User: The target is a tyrosine-type recombinase/integrase from Marinilabiliaceae, possibly a single domain of it: MVQEKKCLFCSCLIRGKSTAAPTLLKHRIILTLIYSAGLRGQEVINLKISDIDFERMVIHIRQSKYKKDRIVPLSPTMAIGLEKYLRAENPHVWLFNGKEPDGRYSVKGLSWVMRENLKKTSIAKSVNLHSLRHSYATHLLEQGLNIVTLRDLLGHADISTTMIYLHVAQCQHINPHSPLDTLYGKALQ
The starting design is a 67-residue minibinder: MEEFLREQYRLLKEAGLEEDDIEEIIYSMRQLLERNISKKSEEEMRRLMRELERIVRAIIRFHRASQ
Where do the two meet?

Model: The binder's second and third helices lie against a largely helical site that includes the target's H130 to H134 and H156 to Q170, with R40 to one side. All structures and binding effects here are inferred by computation, not observed. Each step is built on the best design so far and compared with it.

User: True or false: E23R with E24Y would cost the binder some of its binding.

Model: True, predicted binding falls sharply, and no reliable pose emerges. In helix 2, binder E23 rests against target H130, while binder E24 forms a salt bridge with target R133 and hydrogen bonds to H156 and Y165. Tyrosine cannot supply that charge, and arginine brings a positive one near a basic patch. Either could be responsible.

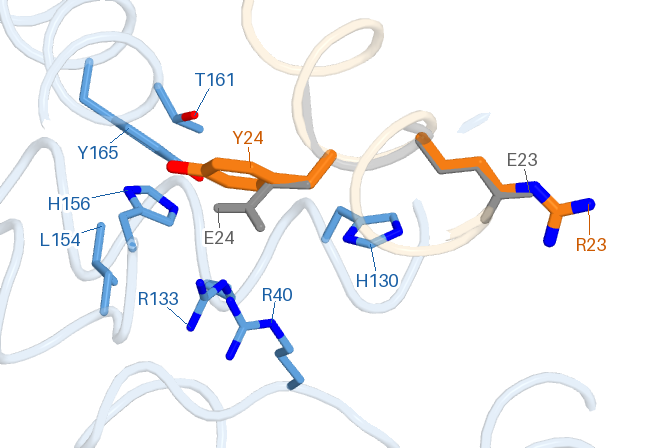
E23R and E24Y laid onto the earlier pose near target H130, R133, H156 and Y165, with old side chains gray, new ones orange and target residues blue. The close-ups each come from a single predicted structure, whose polar contacts are dashed; a bond that most other predictions lack is treated as absent in the text.

User: True or false: L32V with A58Q would boost the binder's affinity.

Model: False; predicted affinity goes down. Like the leucine, V32 in helix 2 meets target H167 and V168, and position 58 in helix 3 still only grazes target D158 and S160. The contacts don't explain the loss, though valine's poor fit to helices might contribute.

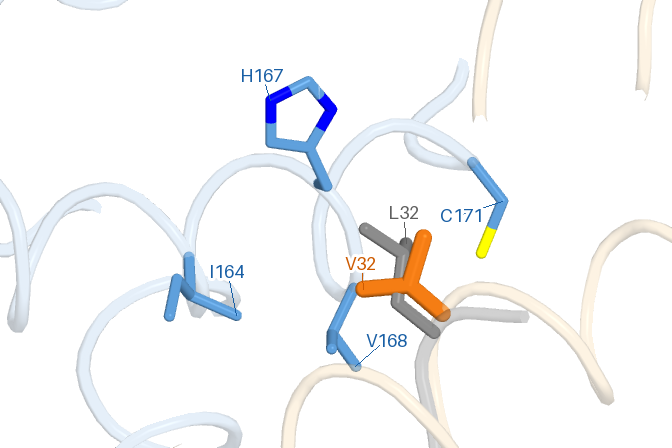
L32V beside target I164, H167, V168 and C171.

User: Explain what S28A does to binding.

Model: It enhances predicted binding. The helix 2 serine hydrogen bonds to target H134 and Y165 and touches I164. Alanine keeps only the I164 contact, while binder L32 and N36 now reach target C171. A small, nonpolar helix former probably suits this spot more than those hydrogen bonds do. S28A is carried forward.

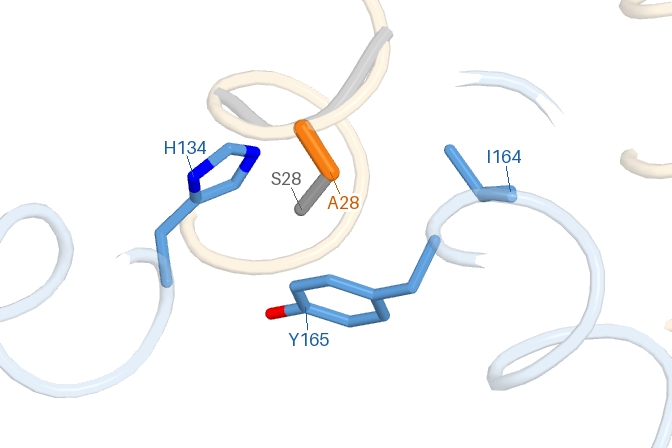
S28A among target H134, I164 and Y165.

User: True or false: E23Q with A58R would weaken binding.

Model: False; the model gains binding, and both mutations are kept. Binder Q23 lies against target H130 as the glutamate did, and R58, like the alanine, only skims D158 and S160. The contacts show no cause, although arginine might feel a distant attraction to the acidic D158.

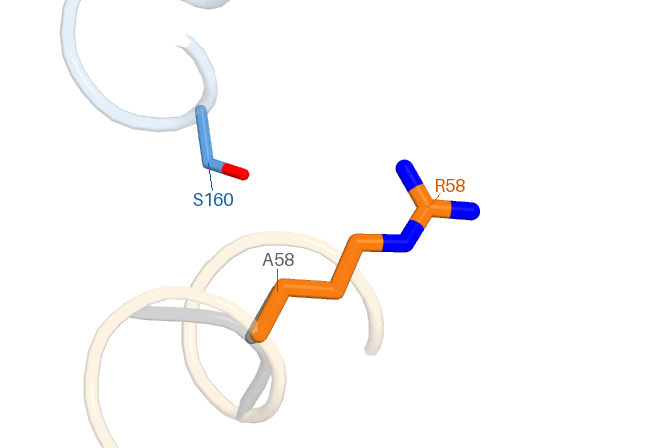
A58R near target S160.

User: True or false: R35K with F62H would raise affinity.

Model: False; computed affinity drops. In helix 2, K35 sits more firmly against target Q172 than the arginine does. In helix 3, F62 covers target A157 and D158, but histidine keeps only D158. Binder E18 also loses a salt bridge to target K65. The smaller, more polar ring may be the cost, but this pair cannot establish that.

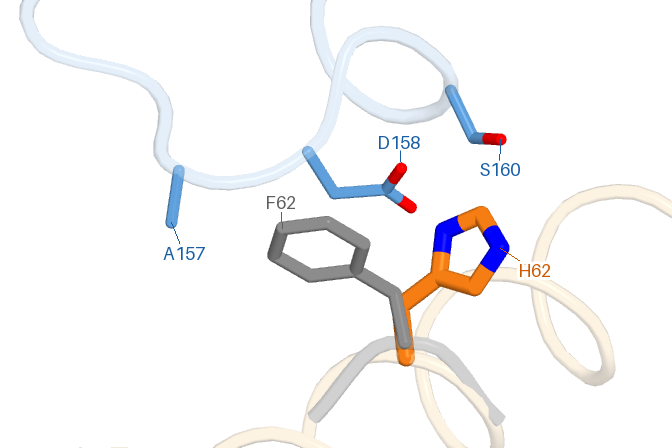
F62H beside target A157, D158 and S160.

User: What do E24M and A28N do to binding?

Model: They severely impair it in the prediction, leaving no dependable pose. Methionine cannot reproduce binder E24's polar bonds to target R133, H156 and Y165, and asparagine puts a larger, polar group where A28 meets target I164. Both are plausible causes.

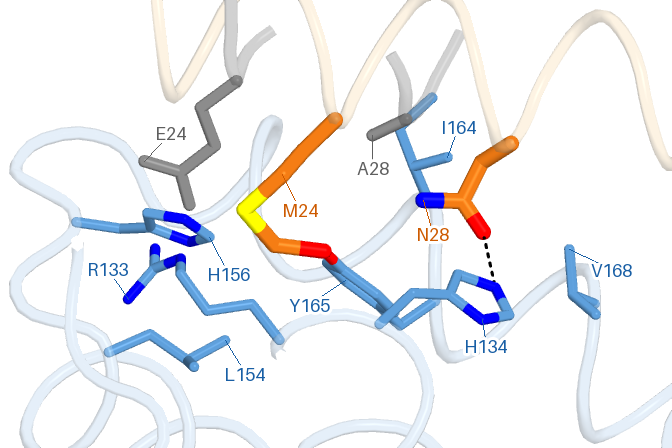
E24M and A28N with target R133, H134, H156, I164 and Y165.

User: True or false: R58Q would cost the binder some binding.

Model: True, modelled binding is lost. Both side chains only brush target D158 and S160, and the salt bridge from binder E18 to target K65 disappears. This single mutation shows that arginine is preferred over glutamine here, perhaps for its charge, though the local contacts don't reveal why.

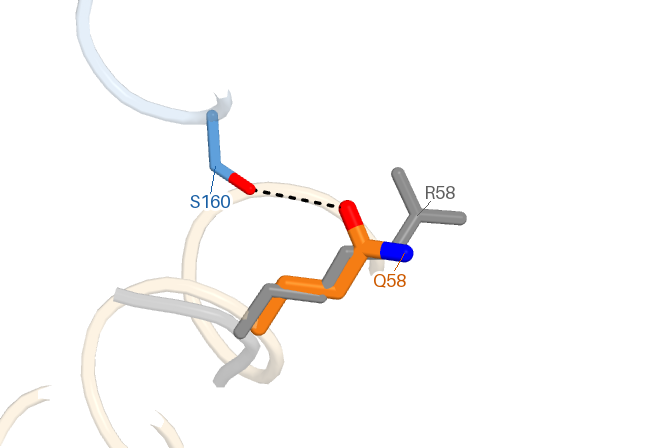
R58Q near target S160.

User: True or false: D21E would boost affinity.

Model: False; expected affinity goes down. Binder D21, in helix 2, forms salt bridges with target R40 and K67. Glutamate makes neither and only just reaches K67. The charge is the same, so the extra methylene probably carries it out of position.

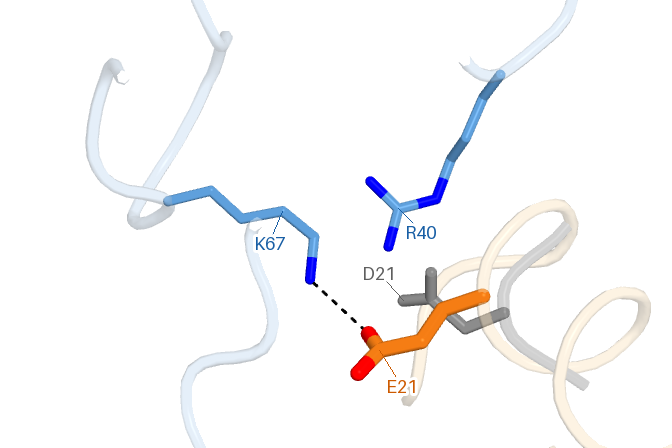
D21E with target R40 and K67.

User: Explain what R35K does by itself.

Model: It leaves predicted binding about unchanged and is not kept. Binder R35 grazes target Q172, and lysine grazes V168 and Q172, so little is at stake. This points to F62H as the likelier problem in the earlier pair. The bridge from binder E18 to target K65 vanishes here too, suggesting that it matters little.

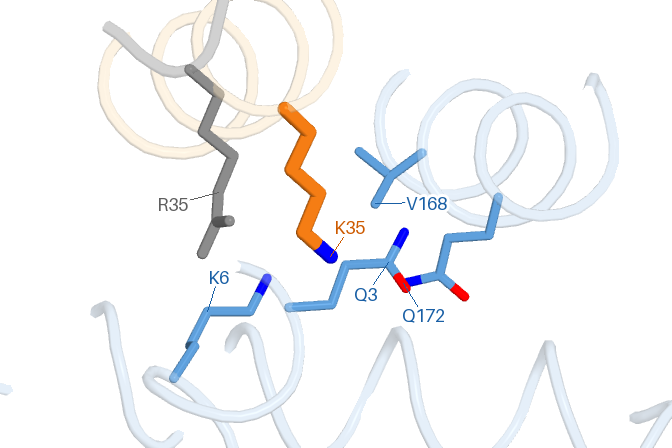
R35K near target K6, V168 and Q172.

User: True or false: M29N with F62E would weaken binding.

Model: True, and the predicted loss is large. Binder M29, in helix 2, lies against target I164, which asparagine scarcely reaches. E62 gives up target A157 and sets its negative charge beside D158. Binder R58 gains contact with target S160, but lost nonpolar packing and charge repulsion probably outweigh that.

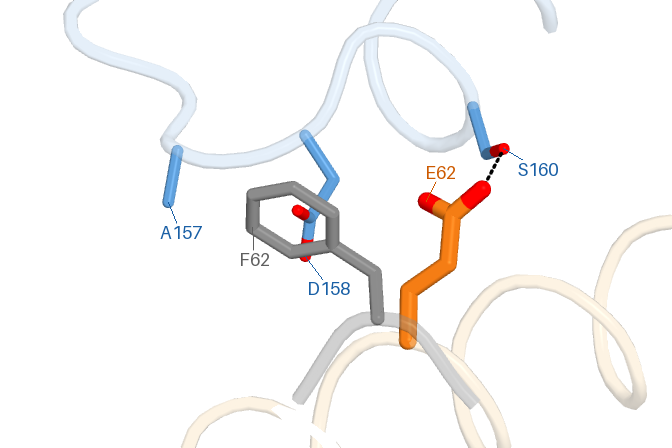
F62E beside target A157, D158 and S160.

User: True or false: I59Y would boost affinity.

Model: False; computed affinity stays about level, and the mutation is not kept. Binder I59, in helix 3, rests on target S160 and T161. Tyrosine instead meets M163, I164 and H167, with the binder in a different pose. The bulky ring seems to find another fit without improving on the old one.

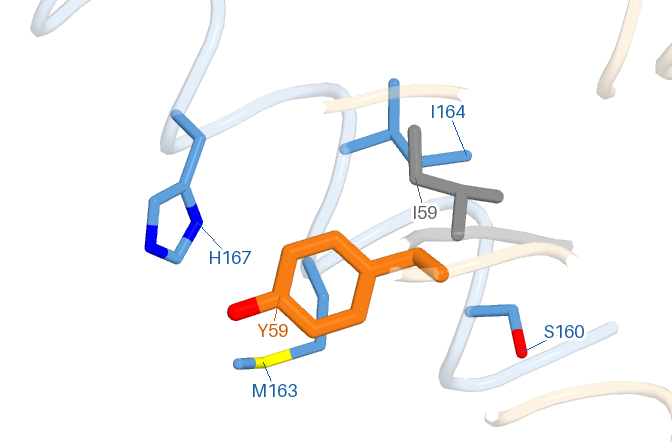
I59Y with the old binder laid onto the new pose, beside target S160, M163, I164 and H167.

User: How do D20N and I25S affect binding?

Model: They greatly impair predicted binding, and no convincing pose remains. Both lie in helix 2. Binder D20 has only glancing contact with target R40 and H130, while I25 nestles against T161 and I164. Serine would strip away that nonpolar contact, though removing an acid near R40 may also hurt.

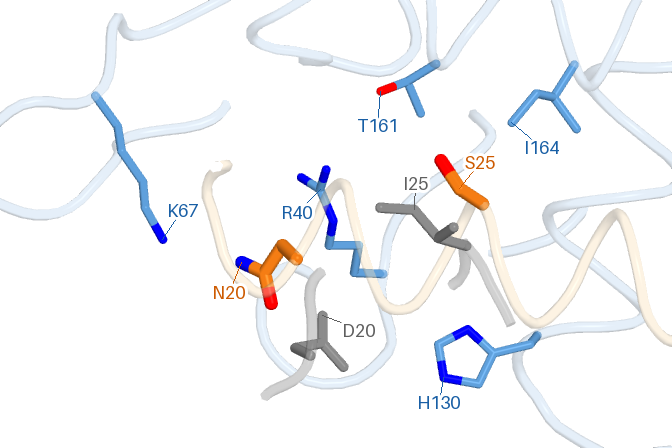
D20N and I25S with target R40, K67, H130, T161 and I164.

User: True or false: E24P with A28E would cost the binder some binding.

Model: True, the model loses a great deal and yields no trustworthy pose. Proline removes binder E24's bonds to target R133, H156 and Y165 and tends to disrupt a helix. Glutamate at 28 puts bulk and charge where alanine meets target I164. Their effects can't be separated.

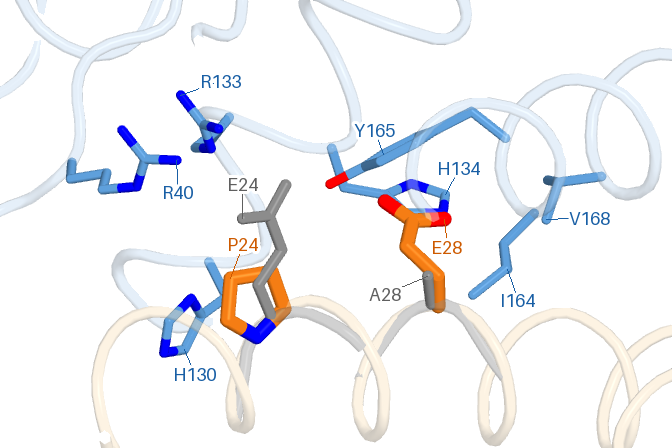
E24P and A28E laid onto the earlier pose, near target R133, H134, I164 and Y165.

User: True or false: Q23K with E24V would raise affinity.

Model: False; predicted affinity plunges, with no reliable pose. Lysine brings positive charge to where binder Q23 touches target H130, and valine cannot bond with R133, H156 or Y165. Every E24 replacement so far has this result, which suggests an anchor, although each comes with a second mutation.

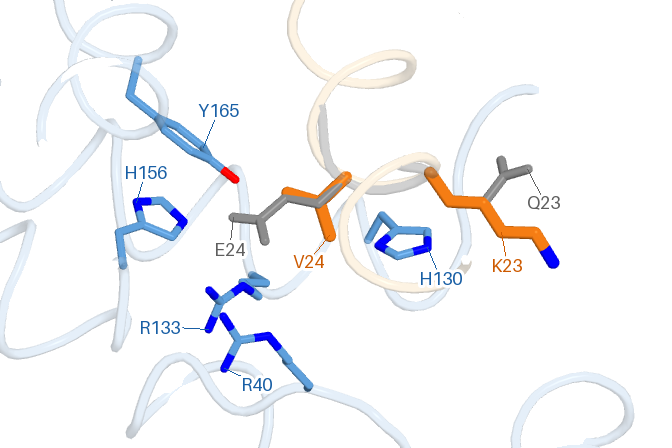
Q23K and E24V laid onto the earlier pose, near target H130, R133, H156 and Y165.

User: Explain what Q31M and L32A do to binding.

Model: They enhance modelled binding, and both are carried forward. In helix 2, M31 keeps the glutamine's contact with target H134, using a less polar side chain. A32 retains target H167 but gives up V168 and C171. Meanwhile binder A28 reaches target Y165, and binder R35 gains a salt bridge with target E142 and a hydrogen bond to the V168 backbone. The helix may be settling more snugly, but neither mutation can be credited alone.

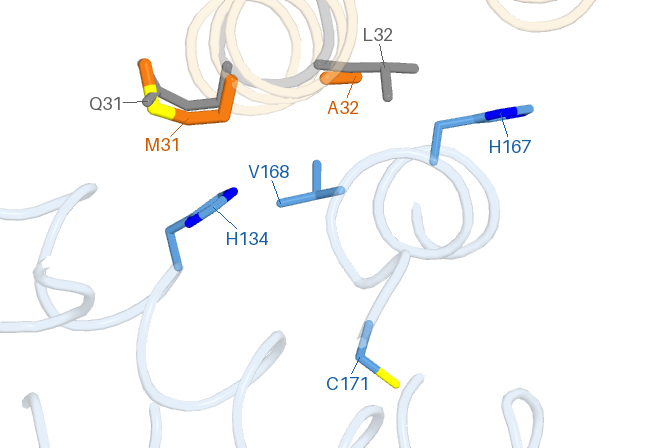
Q31M and L32A beside target H134, H167, V168 and C171.

User: True or false: A32H with R58G would weaken binding.

Model: True, predicted binding drops steeply and the pose shifts. Binder H32 meets target V168 instead of H167, and G58 loses even the arginine's light contact. Binder E18 and D20 gain salt bridges to target K67, but binder Q23, A28 and M31 come away from target H130, Y165 and H134, respectively. Histidine may crowd the interface, and glycine may loosen helix 3.

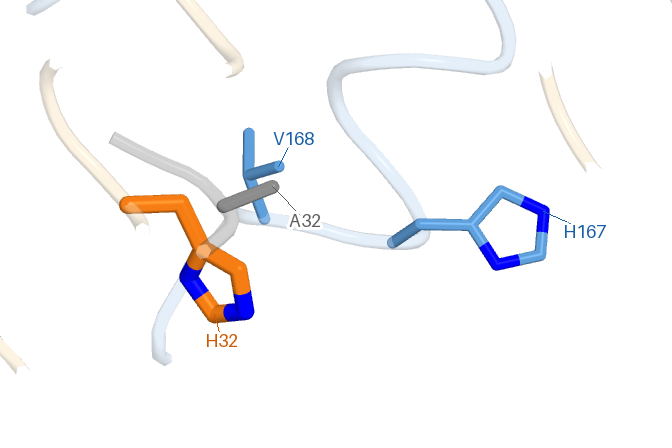
A32H beside target H167 and V168.

User: True or false: R35K with F62E would boost affinity.

Model: False; expected affinity goes down. Binder R35 now bridges to target E142, despite lying near the positive K6. Lysine keeps the hydrogen bond to the target's V168 backbone and touches Q170, but loses that bridge, so its earlier neutral result may no longer apply. E62 again abandons target A157 and sits beside the like charge of D158. Either mutation could contribute.

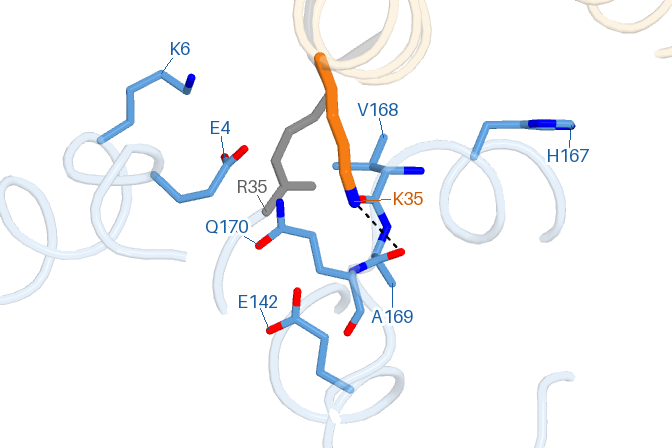
R35K among target K6, E142, V168 and Q170.

User: What do M29Y and N36Q do to binding?

Model: They strongly impair computed binding. Binder Y29 still touches target I164, as methionine does. Binder N36, in helix 2, hydrogen bonds to target Q170 and the H167 backbone, whereas the longer glutamine only grazes C171. Binder A28 also loses target Y165, and R35 loses E142. A misplaced amide or a bulky ring could be unseating the helix.

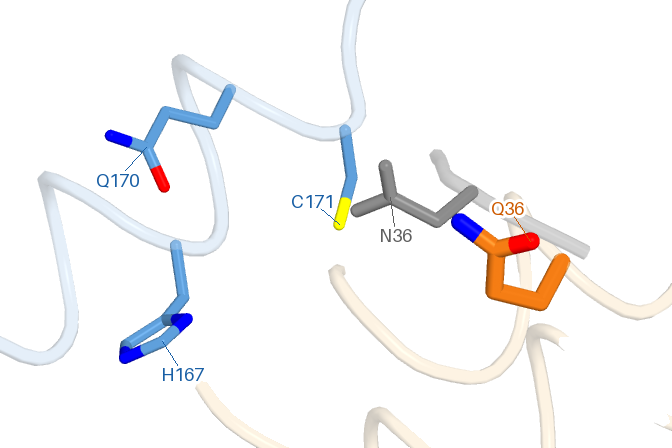
N36Q beside target H167, Q170 and C171.

User: Which design is best overall, and what does this target want?

Model: The best carries E23Q, S28A, Q31M, L32A and A58R, and is predicted to bind far better than the start, with a confidently modelled interface: MEEFLREQYRLLKEAGLEEDDIQEIIYAMRMALERNISKKSEEEMRRLMRELERIVRRIIRFHRASQ

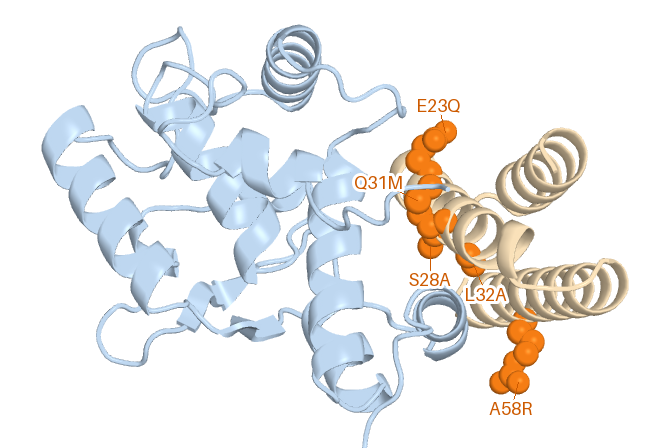
The final complex, with the target pale blue, the binder pale orange and side chains that differ from the start shown as orange spheres.

The predictions favor two acids on helix 2: a short aspartate at 21 for target R40, and glutamate at 24 for target R133, H156 and Y165. Around target I164, they favor a small alanine at binder position 28 and nonpolar side chains at 25, 29 and 55. Binder Y27, never varied, lies across target H130, S131 and H134.

Farther along the helix, they favor M31 together with A32, against target H134 and H167. Binder R35 reaches target E142, and N36 bonds to target Q170 and the H167 backbone. On helix 3, they favor phenylalanine at 62 over target A157 and D158, and arginine at 58, which arrives together with Q23. Isoleucine and tyrosine fare alike at 59.

The predictions argue against lengthening D21 and, less certainly because the mutations come in pairs, against replacing E24, lengthening N36, adding polar bulk at 28 or 32, putting small polar residues at 25 or 29, or placing an acid at 62 beside target D158.